The target is a bacterial HEPN domain-containing protein.

Target sequence: MANKQNAIEWLKKGYHDLSSARLLYAADHYTDTIANDLQQAIEKILKSFLAYENREIKRTHNLIEIYELVTSHIQIEEHHVRILAIATAYHAKDRYPGPVDLPPKEQVKEVLDFGEALFSKVCGILDVDEKEII

Starting binder: SEERAEKREEIAEYIERARDKIQDALDRGEFTSEDIREILLDIADAYDDFADYDGDDPDLYREAEDTFAMYDEAQ

The two are predicted to dock like this:
């Protein structure tokens, strides 16, 4: 049984993270913080399909793994799969502060743009009015 | 600890698998859609495991970064 309301709850949480990333990016904030918000946003947006199906929601942060579980709902361009790998790394950078550099701002913008488009696309696929979430 | 050593080996294995797949695709002279998917999944799995890794191994993390760069340059 499809559960649109369950999916909406996940989309709401994903949007909060996306909105945070958007605001922080506009404020020229530290890119590692923005990047972490983006990984969380994309994760929750993709997991909304699992919620819609009332499926077990895995605790993974690997965005490609999650995407592979939901390819029956959404197909992204092959060149955008690379963005999922980039965003997956964002969670590791938050938890492993070693000598790695902060994510480049241009890369973060690319991931932000992808996240914005993904949110709108998923809302369309699930027939969710974005105004109910925003 | 044993758990830490196991996690490190798992990460190293993902990195090695990704590098092997990149080299195999280079040797064939083409990256198929399946090659791309499997390589990026291995790299992403390494990153995901680093999120739970409580050790201090910046060299291993740089190997993951270098492998992603190797992928970008190869295709």
């Amino acid at each position: 049984m499809a559960n649109k309301q369950n999916a909406i709850e996940w989309l709401k949480k994903g949007y909060h993270d996306l909105s945070s990333a958007r605001l922080l990016y506009a404020a020229d904030h530290y890119t590692d913080t923005i990047a972490n918000d983006l990984q969380q946003a994309i994760e929750k947006i993709l997991k909304s399909f699992l919620a819609y199906e009332n499926r077990e929601i895995k605790r993974t942060h690997n965005l490609i793994e999650i995407y592979e579980l939901v390819t029956s709902h959404i197909q992204i361009e092959e060149h955008h799969v690379r963005i999922l790998a980039i965003a997956t790394a964002y969670h590791a950078k938050d938890r492993y502060p070693g000598p790695v550099d902060l994510p480049p701002k241009e890369q973060v913008k690319e991931v932000l743009d992808f996240g914005e488009a993904l949110f709108s696309k998923v809302c369309g696929i699930l027939d969710v009015d974005e105004k109910e979430i925003i | 600890s044993e758990e830490r050593a196991e996690k490190r080996e798992e990460i190293a294995e993902y990195i090695e698998r990704a590098r092997d797949k990149i080299q195999d695709a280079l040797d064939r002279g083409e990256f198929t859609s399946e090659d791309i998917r499997e390589i990026l999944l291995d790299i992403a799995d390494a990153y995901d495991d680093f999120a739970d890794y409580d050790g201090d191994d910046p060299d291993l993390y740089r190997e993951a970064e270098d492998t992603f760069a190797m992928y970008d340059e190869a295709q």

Every structure and outcome here is a computed prediction, and no affinity has been measured.

We begin with Leu40Ala, in the binder's second helix, and get a far poorer predicted binder. Leu40 rests against the target's Val81 and Arg82, whereas the alanine variant cannot be placed on the target with confidence. A methyl group is probably too small to cover that surface.

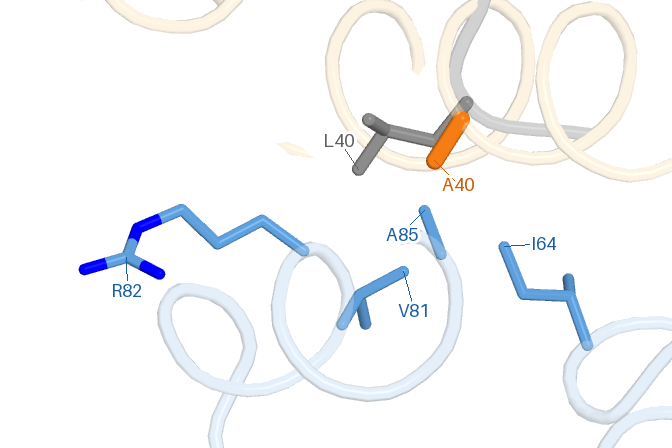
Leu40Ala beside target Ile64, Val81, Arg82 and Ala85, with the old side chain gray, the new one orange and target residues blue. These views use one predicted model apiece and draw its polar contacts as dashes; the text counts only contacts that most of the models share.

Phe68Tyr, in the third helix, is also a far poorer predicted binder. The phenylalanine lies against target Arg82, Ala85 and Ile86, and with tyrosine no reliable complex emerges. The only addition is a hydroxyl, which suggests a snug site with little room for a polar group.

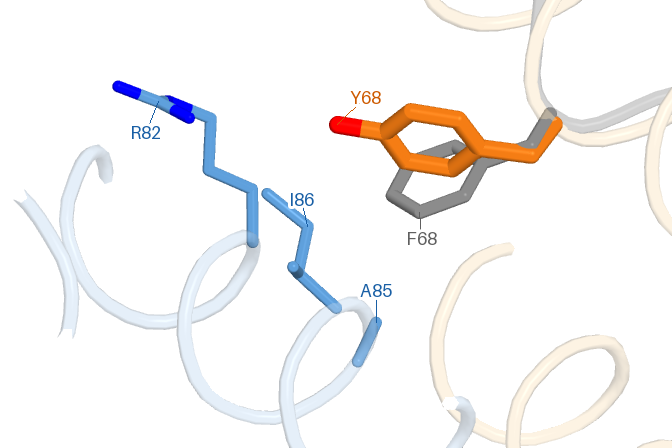
Phe68Tyr beside target Arg82, Ala85 and Ile86.

With Leu40Asp, we have a poorer predicted binder. The aspartate forms a salt bridge with target Arg82 and touches Ala85, but gives up Val81. Binder Ile36 also loses target Glu78, and binder Ala44 loses target Ile64. Apparently the new charge pair cannot pay for the lost packing.

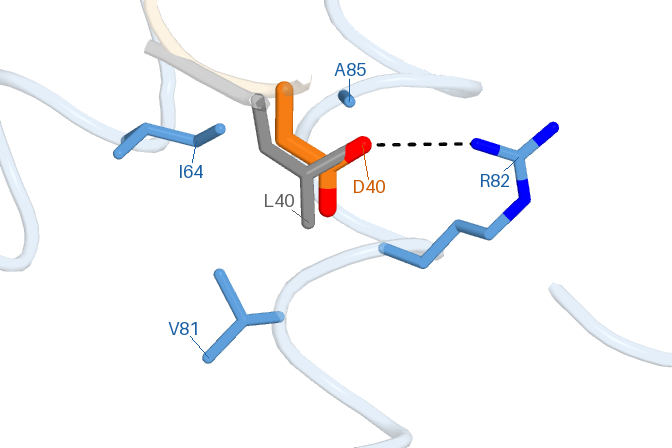
Leu40Asp with target Ile64, Val81, Arg82 and Ala85.

Arg37Lys and Tyr47Leu, together in the second helix, make a far poorer predicted binder. In the incumbent, still our starting design, Arg37 forms a salt bridge with target Glu68 and Tyr47 leans on target Ala89. The variant has no dependable placement. Shorter reach at either site could matter, but we cannot separate the two.

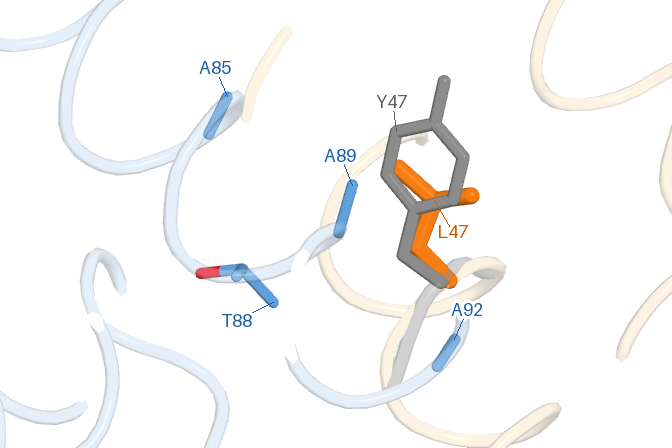
Tyr47Leu near target Ala85, Thr88, Ala89 and Ala92.

Pair Leu40Met with Ala44Thr, one helical turn along, and the result is a poorer predicted binder. Met40 keeps target Val81 but trades Arg82 for Ile64. Thr44 retains the alanine's contacts with target Ile64 and Thr88, adding Ala85 and a hydrogen bond to Asn62. Extra contacts need not mean a better fit, and neither substitution can be blamed alone.

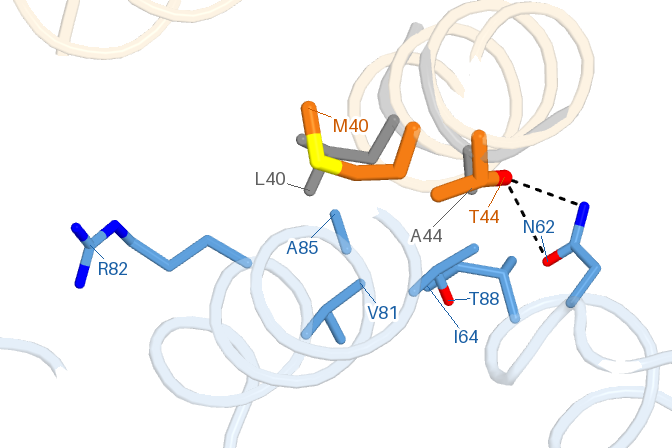
Ala44Thr and Leu40Met among target Asn62, Ile64, Val81, Arg82, Ala85 and Thr88.

Asp72Lys, late in the third helix, gives a far poorer predicted binder. Asp72 makes a salt bridge with target Arg82, and after the charge reversal the binder's position becomes uncertain. The likely reason is that attraction has turned into repulsion.

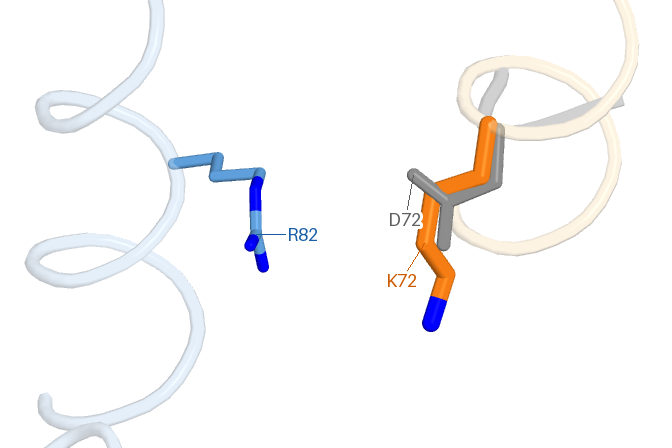
Asp72Lys opposite target Arg82.

Now take Ala64Ile, also in the third helix. It is a far better predicted binder and becomes the incumbent. Neither side chain touches the target steadily. Elsewhere, binder Leu41 gains target Glu65 and binder Ala51 gains target Ala92, while binder Tyr61 loses target Tyr96. The larger hydrophobic residue may adjust how the binder's helices sit together, though the contacts do not establish a cause.

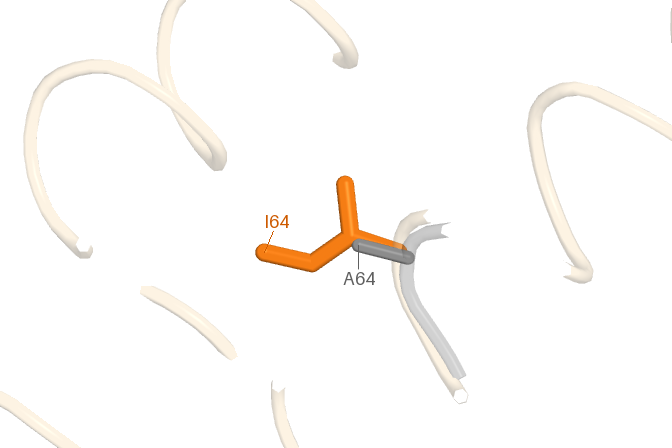
Ala64Ile, with no target residue near enough to draw.

Asp45Ser, in the second helix, yields a better predicted binder, and we carry it forward. Asp45 hydrogen-bonds to target Asn62 but sits near the negative charge of target Glu65. Serine keeps the hydrogen bond without the charge, so the gain plausibly comes from relieving repulsion.

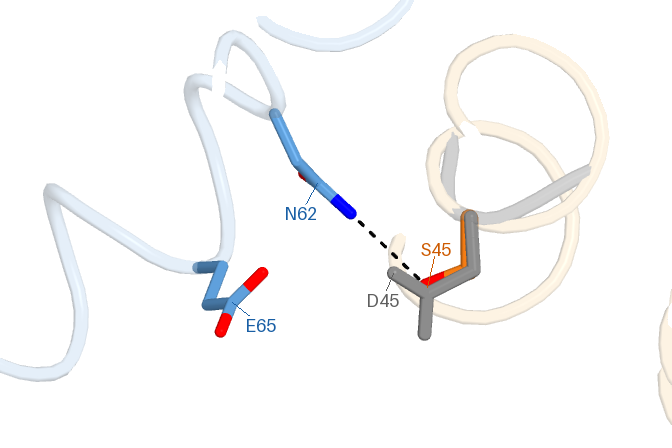
Asp45Ser with target Asn62 and Glu65.

Further along that helix, Ala51Gly leaves predicted binding about the same. The alanine's packing against target His91 and Ala92 gives way to a backbone hydrogen bond with Arg95. Binder Tyr61 picks up target Lys93, while binder Leu40 loses target Ala85. These changes may cancel, and the incumbent stays.

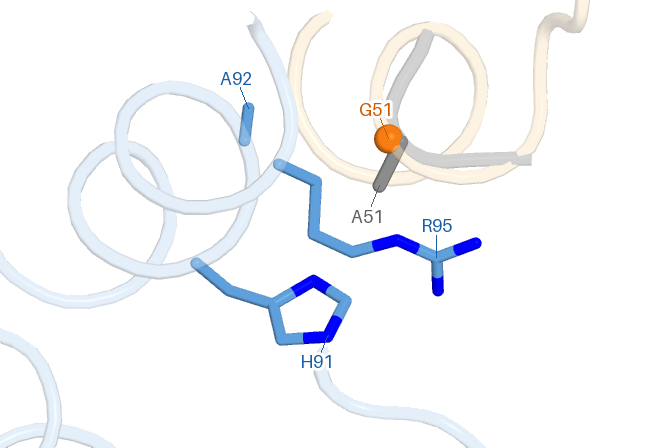
Ala51Gly near target His91, Ala92 and Arg95.

Arg62Gln, in the third helix, is a comparable predicted binder and is not kept. Neither residue has a lasting contact with the target, which may be why the lost charge matters little.

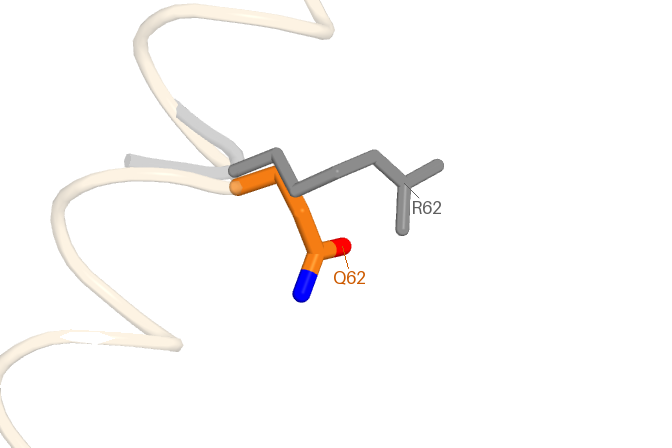
Arg62Gln, with no target residue within drawing range.

Glu65Asp, in the same binder helix, makes little difference to predicted binding and is set aside. The incumbent's glutamate has no steady partner, and the shorter aspartate only grazes target Lys93. Binder Tyr61 also comes against that lysine, without evident benefit.

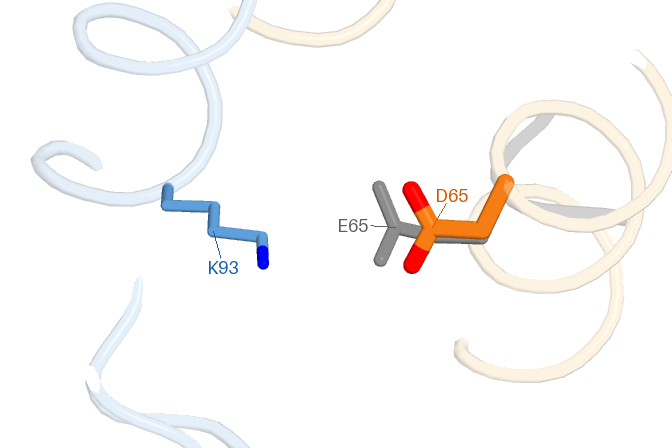
Glu65Asp beside target Lys93.

Phe68Leu produces a far poorer predicted binder. Where the ring covers target Arg82, Ala85 and Ile86, leucine merely brushes Arg82 and Ile86. Other contacts shift: target Ala85 passes from binder Leu40 to Ala44, binder Pro58 moves from target Tyr96 to Pro99, and binder Asp52 gains a salt bridge with target Arg95. Hydrophobicity alone seems insufficient without the ring's size and shape.

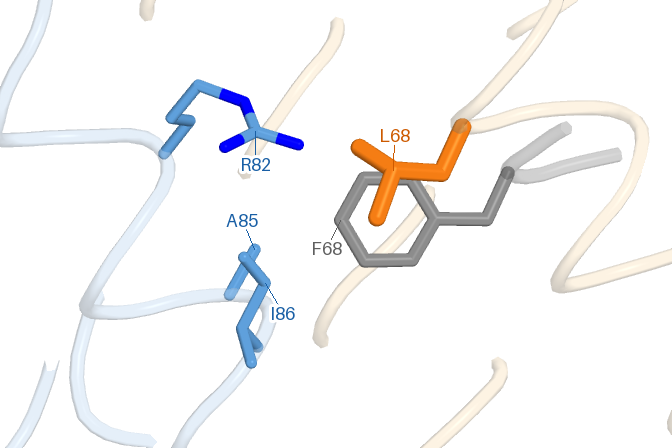
Phe68Leu against target Arg82, Ala85 and Ile86.

Combining Asp20Asn, in the first helix, with Ala51Gly gives a similar predicted binder, so neither is adopted. Position 20 has no stable target contact either way. Gly51 only skims target His91 and Ala92, and binder Leu40 again loses target Ala85. The methyl group of Ala51 looks dispensable.

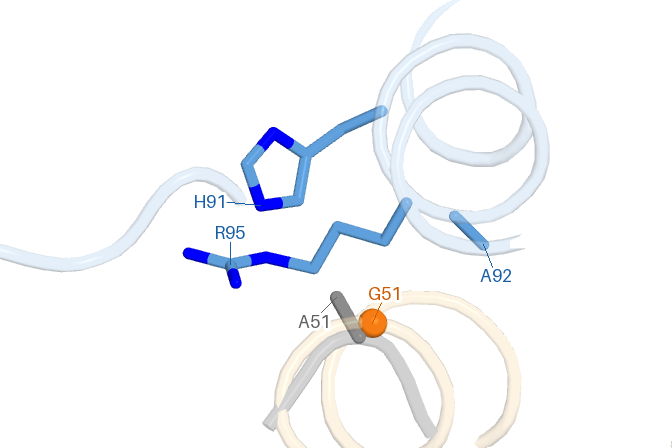
Ala51Gly with target His91, Ala92 and Arg95.

Leu41Arg, in the second helix, is about level with the incumbent as a predicted binder, and leucine stays. Leu41 contacts target Ile64 and Glu65. Arginine keeps Ile64, presumably through its hydrocarbon stem, and exchanges Glu65 for packing and a salt bridge with target Glu68. It appears an even trade.

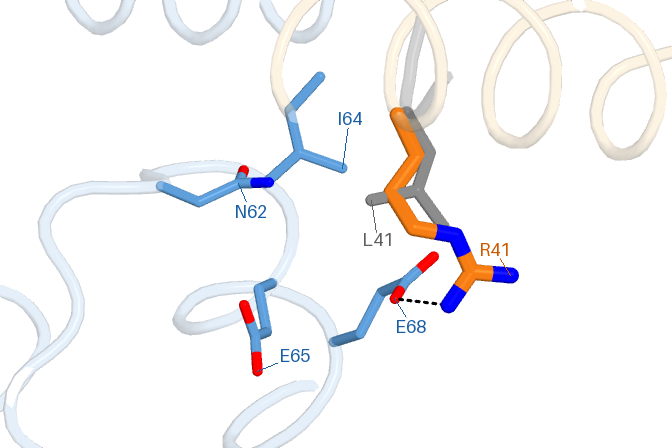
Leu41Arg among target Asn62, Ile64, Glu65 and Glu68.

Together, Tyr61Leu and Glu65Asp in the third helix make a better predicted binder, and both enter the incumbent. Tyr61 has only a glancing contact with target Ala92, whereas Leu61 settles against target Lys93 and Tyr96. Binder Asp65 forms a salt bridge with that lysine, where the glutamate has no steady contact. Since Glu65Asp alone changes little, the gain seems to need the leucine, either by itself or by helping the salt bridge form.

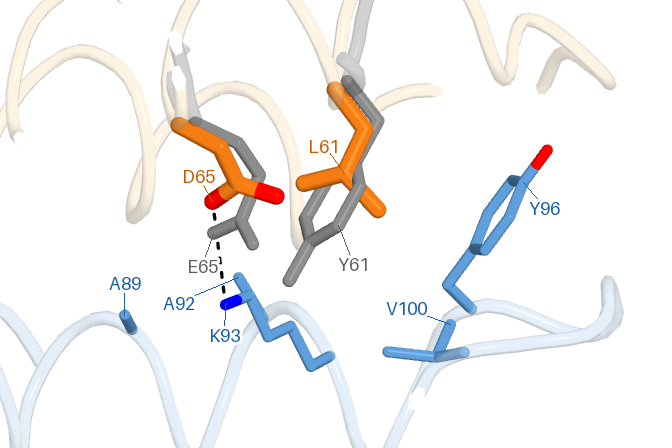
Tyr61Leu and Glu65Asp with target Ala89, Ala92, Lys93, Tyr96 and Val100.

Ala44His is a far poorer predicted binder. Ala44 tucks against target Ile64 and Thr88, and with histidine no convincing bound arrangement appears. The ring probably crowds a close approach between helices. That would fit the earlier threonine variant, although it also carries a second substitution.

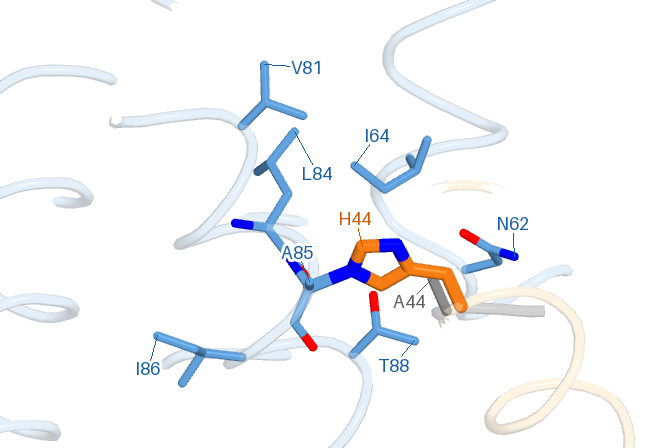
Ala44His amid target residues including Asn62, Ile64, Ala85 and Thr88.

On its own, Asp20Asn leaves predicted binding essentially unchanged and is not retained. Neither the acid nor the amide engages the target steadily from this first-helix site.

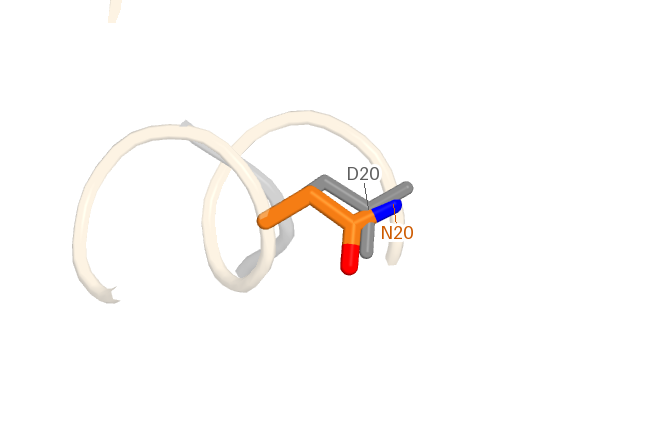
Asp20Asn, with no target residue close enough to show.

Phe50Leu, in the second helix, combined with Phe68Gln gives a far poorer predicted binder. Leu50 preserves the packing against target Tyr96, although binder Asp56 loses its hydrogen bond to that tyrosine. Polar Gln68 hardly meets target Arg82, Ala85 and Ile86. The earlier substitutions make position 68 the likelier cause, but this pair does not isolate it.

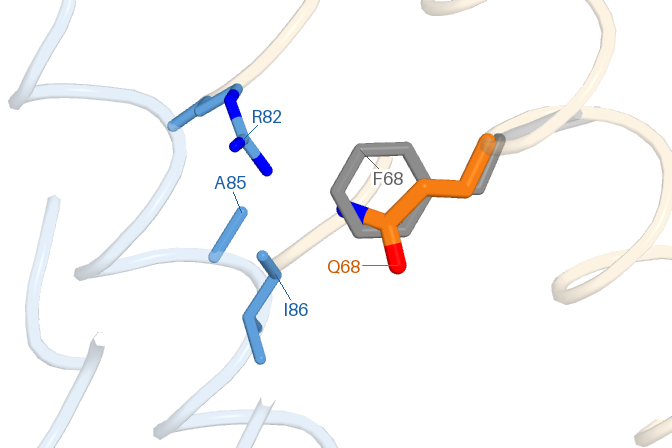
Phe68Gln beside target Arg82, Ala85 and Ile86.

With Leu26Val in the first helix and Glu73Ala in the third, we get a roughly equivalent predicted binder, and the incumbent stands. Neither position holds a target contact before or after, consistent with the lack of effect.

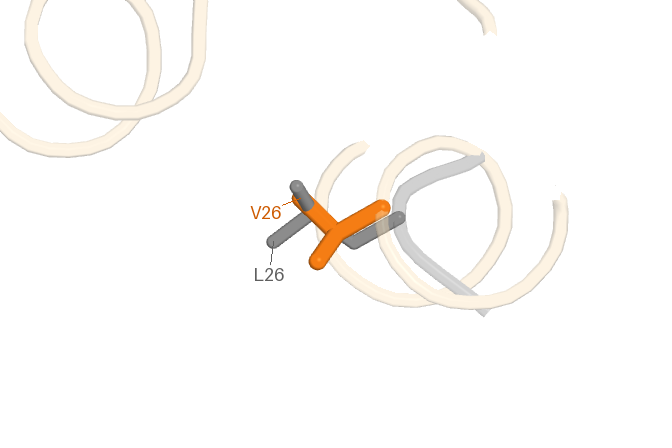
Leu26Val, with no target residue near enough to appear.

The best design therefore carries Asp45Ser, Tyr61Leu, Ala64Ile and Glu65Asp. It is a far better predicted binder than the start, with a confidently modelled interface.

Final sequence: SEERAEKREEIAEYIERARDKIQDALDRGEFTSEDIREILLDIASAYDDFADYDGDDPDLLREIDDTFAMYDEAQ

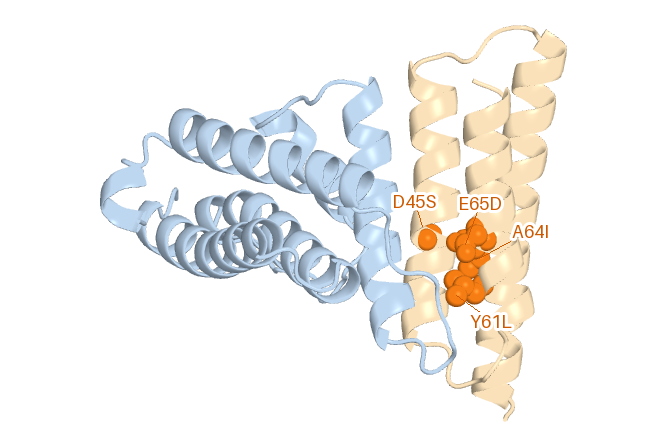
The whole final complex, with the target pale blue, the binder pale orange and side chains that differ from the start as orange spheres.

So what does this target want? The predictions favor a closely fitted hydrophobic center, presented by the binder's second and third helices. Binder Leu40 covers target Val81, Arg82 and Ala85, a small Ala44 fits against target Ile64 and Thr88, and Phe68 lies across target Arg82, Ala85 and Ile86. Isoleucine is strongly favored over alanine at binder position 64, apparently for an indirect reason.

Around that center, they favor complementary polar groups: an acid at binder position 72 for target Arg82, and a neutral hydrogen-bonding serine at 45 for target Asn62. Binder Leu61 and Asp65 are favored as a pair around target Lys93. Binder Arg37 and Tyr47, facing target Glu68 and Ala89, are worth keeping, though their separate contributions are unknown.

The predictions argue against shrinking or charging binder position 40, adding bulk at 44, leaving an acid at 45, making 72 positive, or replacing Phe68, even with something as close as tyrosine.